Substitutions in a minibinder against a bacterial DUF2017 domain-containing protein

The starting design is a 70-residue minibinder that lays two helices against a bacterial DUF2017 domain-containing protein. All structures and binding changes described here are computed, not measured at the bench.

Target sequence: MKVVPTLEGGLKIDVETATDWLVLEQIPGDAMDNGAEGLPERLGALMDDDCDWDEVVIPELKTFFSGQLRRVREVLKQAQDEAGDDGDDDAGAVFIGREDAGDWYGALNQARLSLETRYKFGPTDGIESLEAFPEAKRSAFIRSQFYCALQSILLEYVLD

Starting design: GKTMRELLKDRFLGFLREQGEWEEIAIRALSRRAGSPEERAAVRRRVKRRFGRLVRDGDRDLQRELRRYP

A model of the two together, with the target as the first chain:
Amino acid sequence: MKVVPTLEGGLKIDVETATDWLVLEQIPGDAMDNGAEGLPERLGALMDDDCDWDEVVIPELKTFFSGQLRRVREVLKQAQDEAGDDGDDDAGAVFIGREDAGDWYGALNQARLSLETRYKFGPTDGIESLEAFPEAKRSAFIRSQFYCALQSILLEYVLD
Amino acid sequence: GKTMRELLKDRFLGFLREQGEWEEIAIRALSRRAGSPEERAAVRRRVKRRFGRLVRDGDRDLQRELRRYP
């Protein structure tokens, strides 16, 4: 898998293998599995009792979060369909335009938060922590690091 | 590539961006029930003040992690 900036100010992901497609599809999968569950409610804990957070804010945040995941899945589906049309077995390309970069960034953030919550790791865990992790937690941590790296690429080349 | 320190700073910048979007969503939703420009301004100030705690906590966590990678 190769990730490069485009001349249009977006990002291109060169998909080289079937494993590359599975890795990208895992982004919304990780986010949905335990998503940003409770995040809208937890943000409400910052607010006073007299605000209508649950009635007016939570639905808007849930729509926002689910909309980001839907857009990422749409882009991946389109890219897979176009790869099949070209006849190449596993090769393809995913284009993240400037208009989609925010949704991709948010989807990656949701996936990371879900993994951190489910597997009890956070930004203070480093590569040295892997040796202590059970296999499932190690796999989740590696995916989280990949999501963080992709977010960093988006910040550097697309999100300004 | 980027150093670990640069990656950690990028993560915090990304957090600020995301938190800002959540903040604006909350302000917009709560402001729909405000009856005056003055009430809308008060909503914005309350949300920004409360979410400012998230920024402060995030910065503290970043500074702690940066000590691990001098």

On binder helix 1, Trp22, Ile25, Ala26, Ala29 and Leu30 cover a largely hydrophobic target surface that includes Trp53, Val57, Leu61, Phe64 and Phe65. Binder Arg32 and Arg33 pair with acidic residues along its edge, while helix 2 lies against the target stretch from Leu46 to Asp50. Each candidate carries one substitution in the template, the best design so far, and replaces it only if predicted to bind better.

1. E18Q removes the charge from binder Glu18, which rests against target Tyr105 from helix 1. The variant's engagement with the target likely remains steady. Gln18 keeps the Tyr105 contact and also reaches target Asn109, suggesting that an amide serves about as well as an acid here. The starting design remains the template.

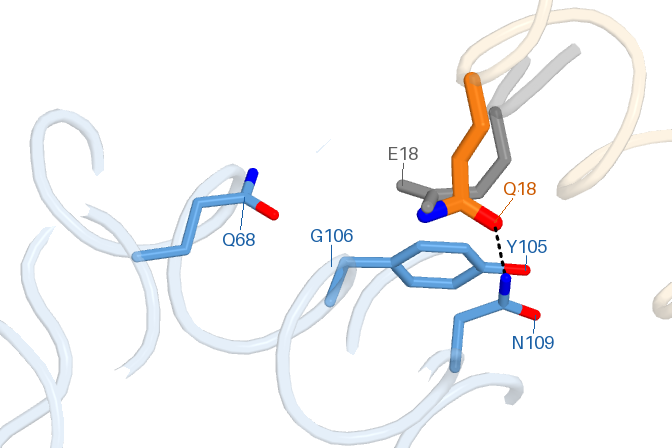
E18Q near target Gln68, Tyr105 and Asn109, with the old side chain in gray, the new one in orange and target residues in blue. Dashes in these pictures mark polar contacts in a single prediction; the text counts only contacts that most of the models share.

2. R11N shortens binder Arg11 in helix 1, which forms a salt bridge with target Glu116 and touches target Pro123 and the like-charged Arg112. Relative to the template, R11N is likely neutral for binding. Asn11 only grazes target Tyr105, Arg112, Cys148 and Gln151. Relief of charge repulsion may offset the lost salt bridge. The template is unchanged.

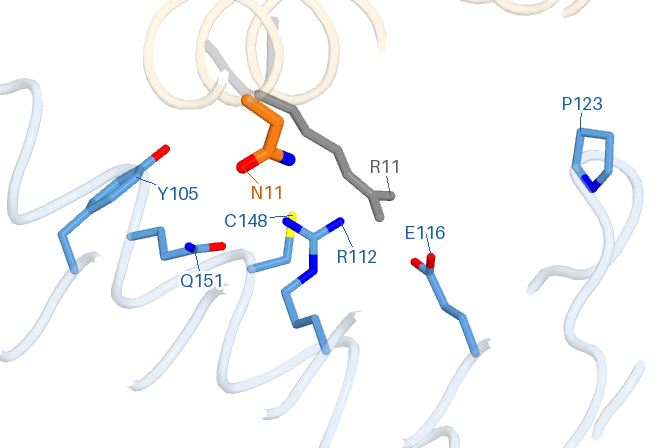
R11N with target Arg112, Glu116, Pro123 and Cys148.

3. L30R puts a charge in place of binder Leu30, a helix 1 residue lying against target Cys51 and Val57. The resulting candidate is predicted to be a far looser binder than the template. It cannot be placed reliably on the target, so its contacts are unknown. A long, charged side chain probably fits poorly where leucine covers nonpolar surface.

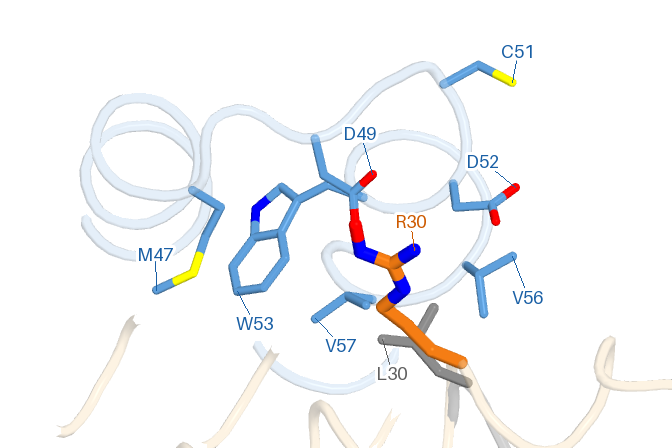
L30R with target Cys51, Asp52, Trp53 and Val57.

4. R50D reverses the charge of binder Arg50 in helix 2, which touches target Leu46 and Met47, hydrogen-bonds to the Leu46 backbone and pairs with Asp48. The variant's engagement with the target likely intensifies. Binder Asp50 contacts target Met47 and Asp48 and hydrogen-bonds to the Asp48 backbone, despite their like charges. Binder Arg53 takes over the salt bridge to Asp48, and this rearrangement may suit the target loop better. The candidate becomes the template.

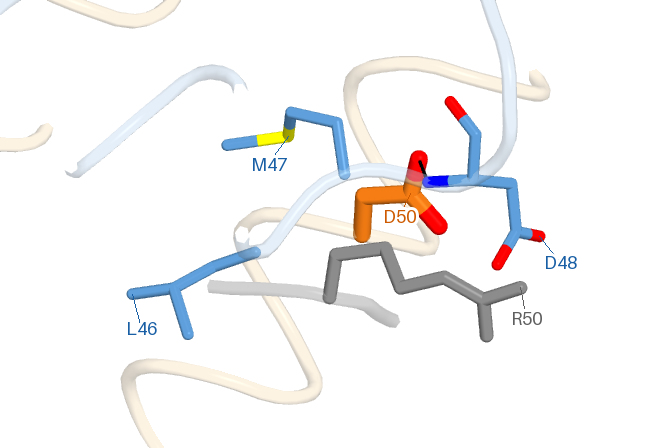
R50D with target Leu46, Met47 and Asp48.

5. R28P replaces binder Arg28, which only brushes target Glu60 from helix 1. The substitution is likely detrimental to binding relative to the template. Pro28 makes no lasting target contact, binder Trp22 loses target Phe64, and binder Arg11 loses target Glu116 and Pro123. Proline cannot donate a backbone hydrogen bond, so it probably distorts the helix carrying these residues.

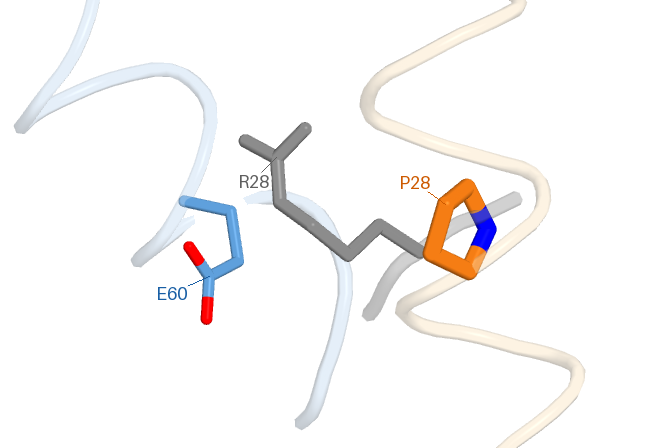
R28P with target Glu60.

6. W22L shrinks binder Trp22, which extends from helix 1 among target Leu39, Leu43, Leu61, Phe64 and Phe65. The result is expected to bind more loosely than the template. Leu22 retains Leu61 and the phenylalanines but no longer reaches Leu39 or Leu43. Hydrophobic character alone seems insufficient, as the broad indole ring fills more of this pocket.

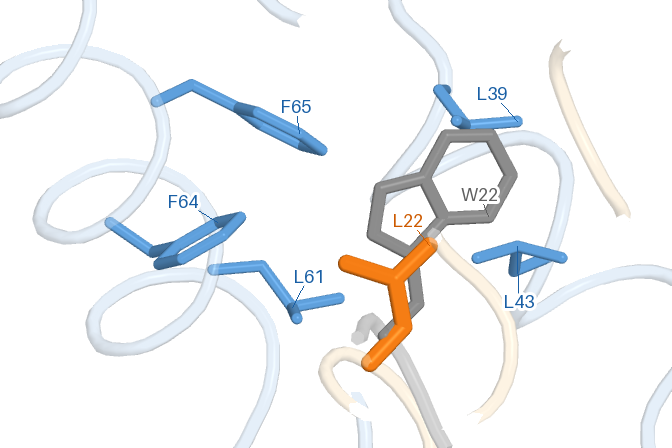
W22L with target Leu39, Leu43, Leu61, Phe64 and Phe65.

7. R11I places a branched hydrophobic residue at binder Arg11, which in this template contacts target Arg112 and Pro123 and pairs with Glu116. The variant's engagement with the target likely fades. Ile11 trades those contacts for target Cys148. Asparagine also gave up the salt bridge, with no predicted cost, so the trouble more plausibly lies in isoleucine's shape or its nonpolar character among charged neighbors.

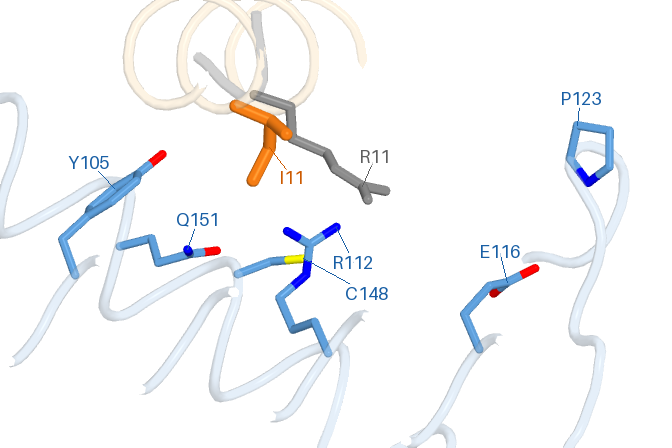
R11I with target Arg112, Glu116, Pro123 and Cys148.

8. R53Y puts an aromatic ring at binder Arg53 in helix 2, which hydrogen-bonds to the backbone of target Leu46 and pairs with target Asp48. Relative to the template, R53Y is likely very detrimental to binding. Tyr53 finds no stable partner on the target, while binder Trp22 loses target Leu61 and binder Leu30 loses target Asp52. Arginine's reach and positive charge appear to help secure this edge of the interface.

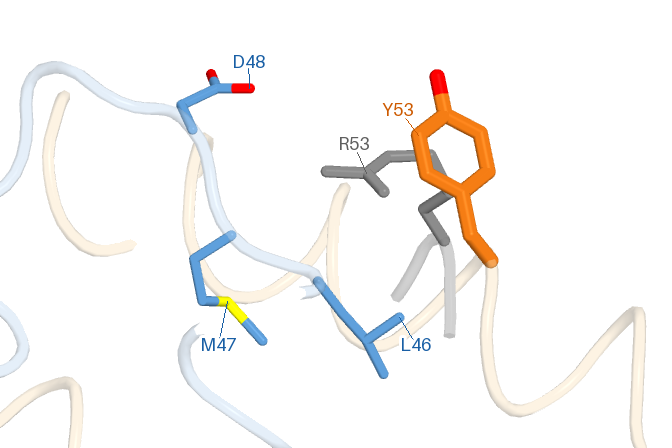
R53Y with target Leu46, Met47 and Asp48.

9. R46E reverses the charge of binder Arg46, the helix 2 salt-bridge partner of target Asp50. The candidate is predicted to be a looser binder than the template. Glu46 holds no persistent target contact, and binder Asp50 loses its packing against target Asp48. The target's acidic run of Asp48, Asp49 and Asp50 probably repels the added carboxylate.

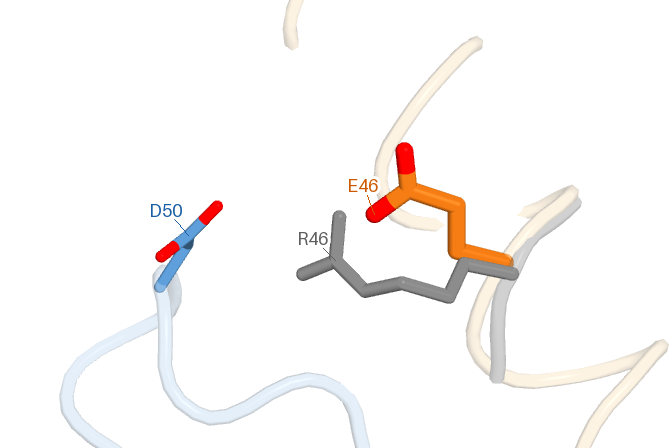
R46E with target Asp50.

10. R53V puts a short, nonpolar side chain at binder Arg53, the partner of target Asp48 and the Leu46 backbone. The variant's engagement with the target likely weakens. Val53 has no consistent contact with the target, and the salt bridge from binder Arg46 to target Asp50 also disappears. Together with the tyrosine result, this suggests that arginine's polar interactions matter, whatever the size of the replacement.

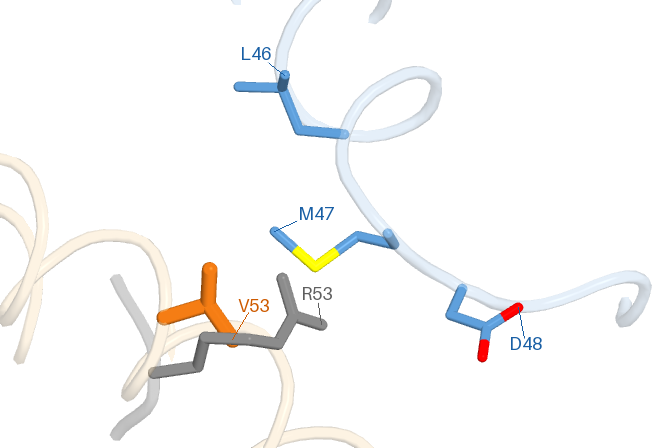
R53V with target Leu46, Met47 and Asp48.

11. L54I moves the branch point of binder Leu54, which sits against target Leu46 from helix 2. The substitution is likely beneficial for binding relative to the template. Ile54 touches the same leucine, while the distant binder Arg11 loses its packing against target Arg112 and Pro123. These contacts do not explain the gain, though a better local fit is possible. The candidate, carrying R50D and L54I, becomes the template.

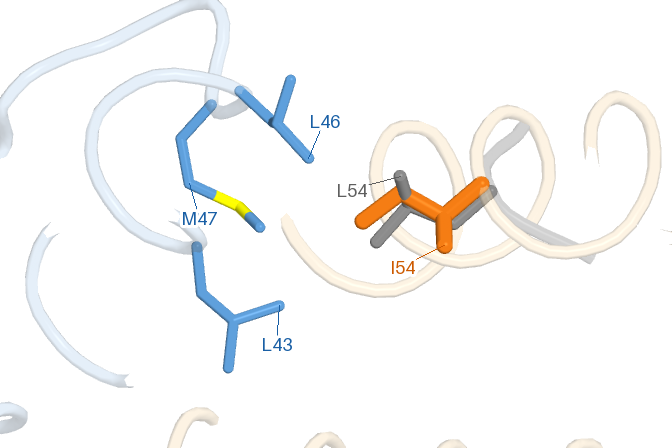
L54I with target Leu43, Leu46 and Met47.

12. I25E introduces an acid at binder Ile25, a helix 1 residue in contact with target Glu60, Leu61 and Phe64. The resulting binder is predicted to be much looser than the template. No trustworthy bound arrangement emerges. A carboxylate here would presumably be partly buried against nonpolar side chains and close to the negative charge of Glu60.

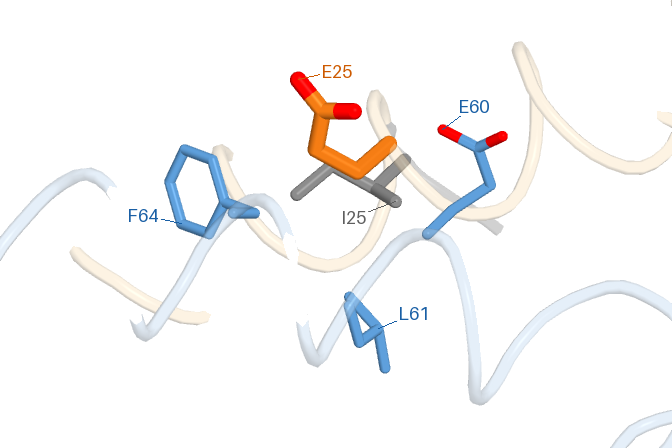
I25E with target Glu60, Leu61 and Phe64.

13. F15I removes the ring of binder Phe15 in helix 1, which has only a glancing contact with target Tyr105. The variant's engagement with the target likely fades sharply. Ile15 skims target Tyr105 and Asn109, binder Glu18 loses its packing against Asn109, and binder Arg11 regains its packing against target Arg112. Such small shifts do not account for so large a drop. Phenylalanine may instead support the binder's own fold.

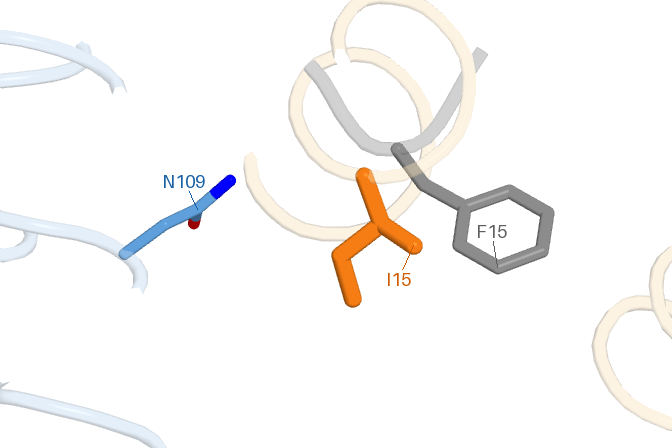
F15I with target Asn109.

14. A26K lengthens binder Ala26, whose methyl group meets target Trp53 and Val57 from helix 1. Relative to the template, A26K is likely highly detrimental to binding. The candidate's position on the target is too uncertain to assign contacts. The helix probably approaches so closely here that lysine has neither room nor enough water around its charge.

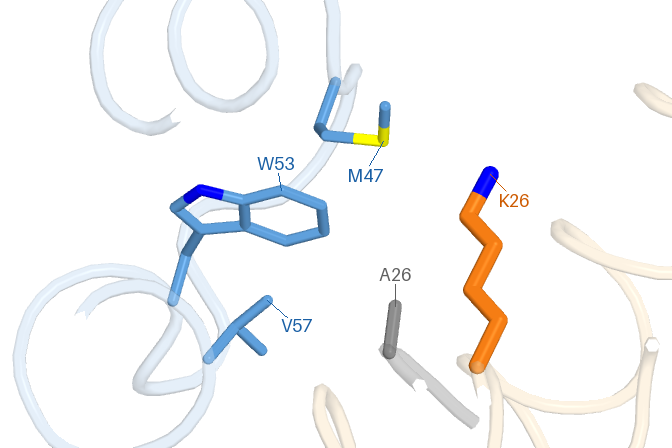
A26K overlaid on the template's pose, with target Met47, Trp53 and Val57.

15. I25L exchanges binder Ile25, set against target Glu60, Leu61 and Phe64, for its isomer. The candidate is expected to be a far looser binder than the template. Leu25 keeps Leu61 and Phe64 but loses Glu60, a modest change for the size of the effect. With glutamate also disfavored, the site appears to need isoleucine's particular shape as well as its hydrophobicity.

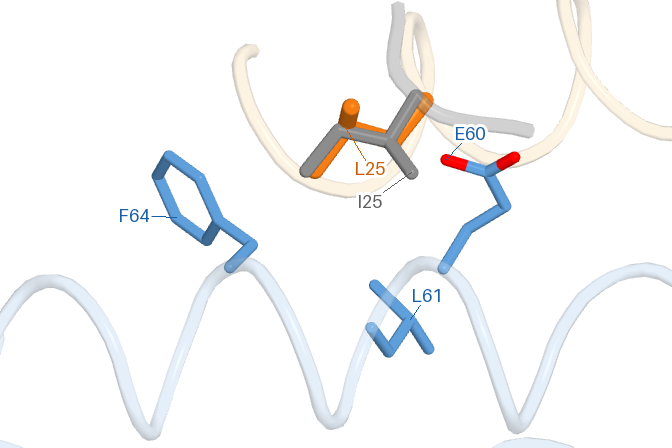
I25L with target Glu60, Leu61 and Phe64.

16. R11I is now made in the template containing L54I, where binder Arg11 simply lies near the like-charged target Arg112. The variant's engagement with the target likely falls steeply. Ile11 rests against Arg112, and the contacts offer no clear reason why removing a repulsion should cost so much. As in candidate 7, a nonpolar, beta-branched residue may suit this helical position less well than arginine or asparagine does.

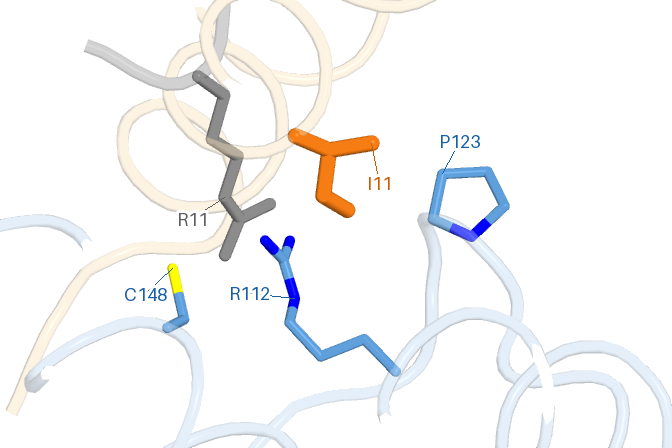
R11I with target Arg112, Pro123 and Cys148.

The best design overall is candidate 11, which combines R50D and L54I. It is predicted to bind far better than the starting design, and its interface is modelled with confidence.

Final design: GKTMRELLKDRFLGFLREQGEWEEIAIRALSRRAGSPEERAAVRRRVKRDFGRIVRDGDRDLQRELRRYP

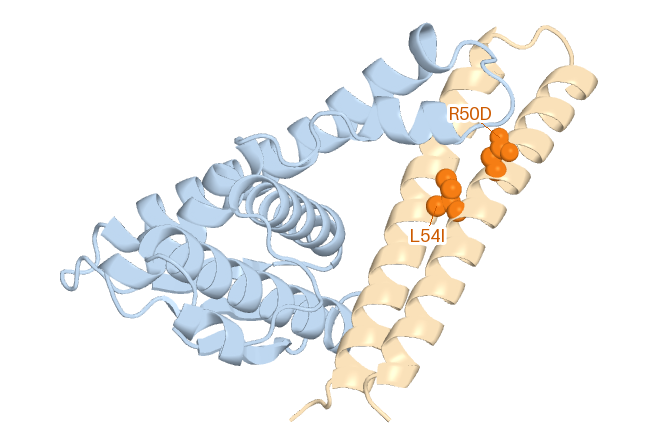
The whole final complex, with the target in pale blue, the binder in pale orange and the side chains changed by R50D and L54I as orange spheres.

The predictions favor a closely fitted hydrophobic face on binder helix 1. It has a large aromatic Trp22 reaching target Leu39 and Leu43, isoleucine at position 25 against target Leu61 and Phe64, a small Ala26 against target Trp53, and a nonpolar Leu30 beside target Val57. Binder Phe15 is worth keeping despite its slight contact. Binder position 18 accepts glutamate or glutamine, and position 11 appears to prefer a polar side chain.

On binder helix 2, the predictions favor Arg46 and Arg53 facing the target's acidic loop, Asp50 at the backbone of target Asp48, and Ile54 against target Leu46. They argue against putting charge on the hydrophobic face, reshaping its side chains, placing proline within helix 1 or isoleucine at position 11, and giving up either Arg46 or Arg53.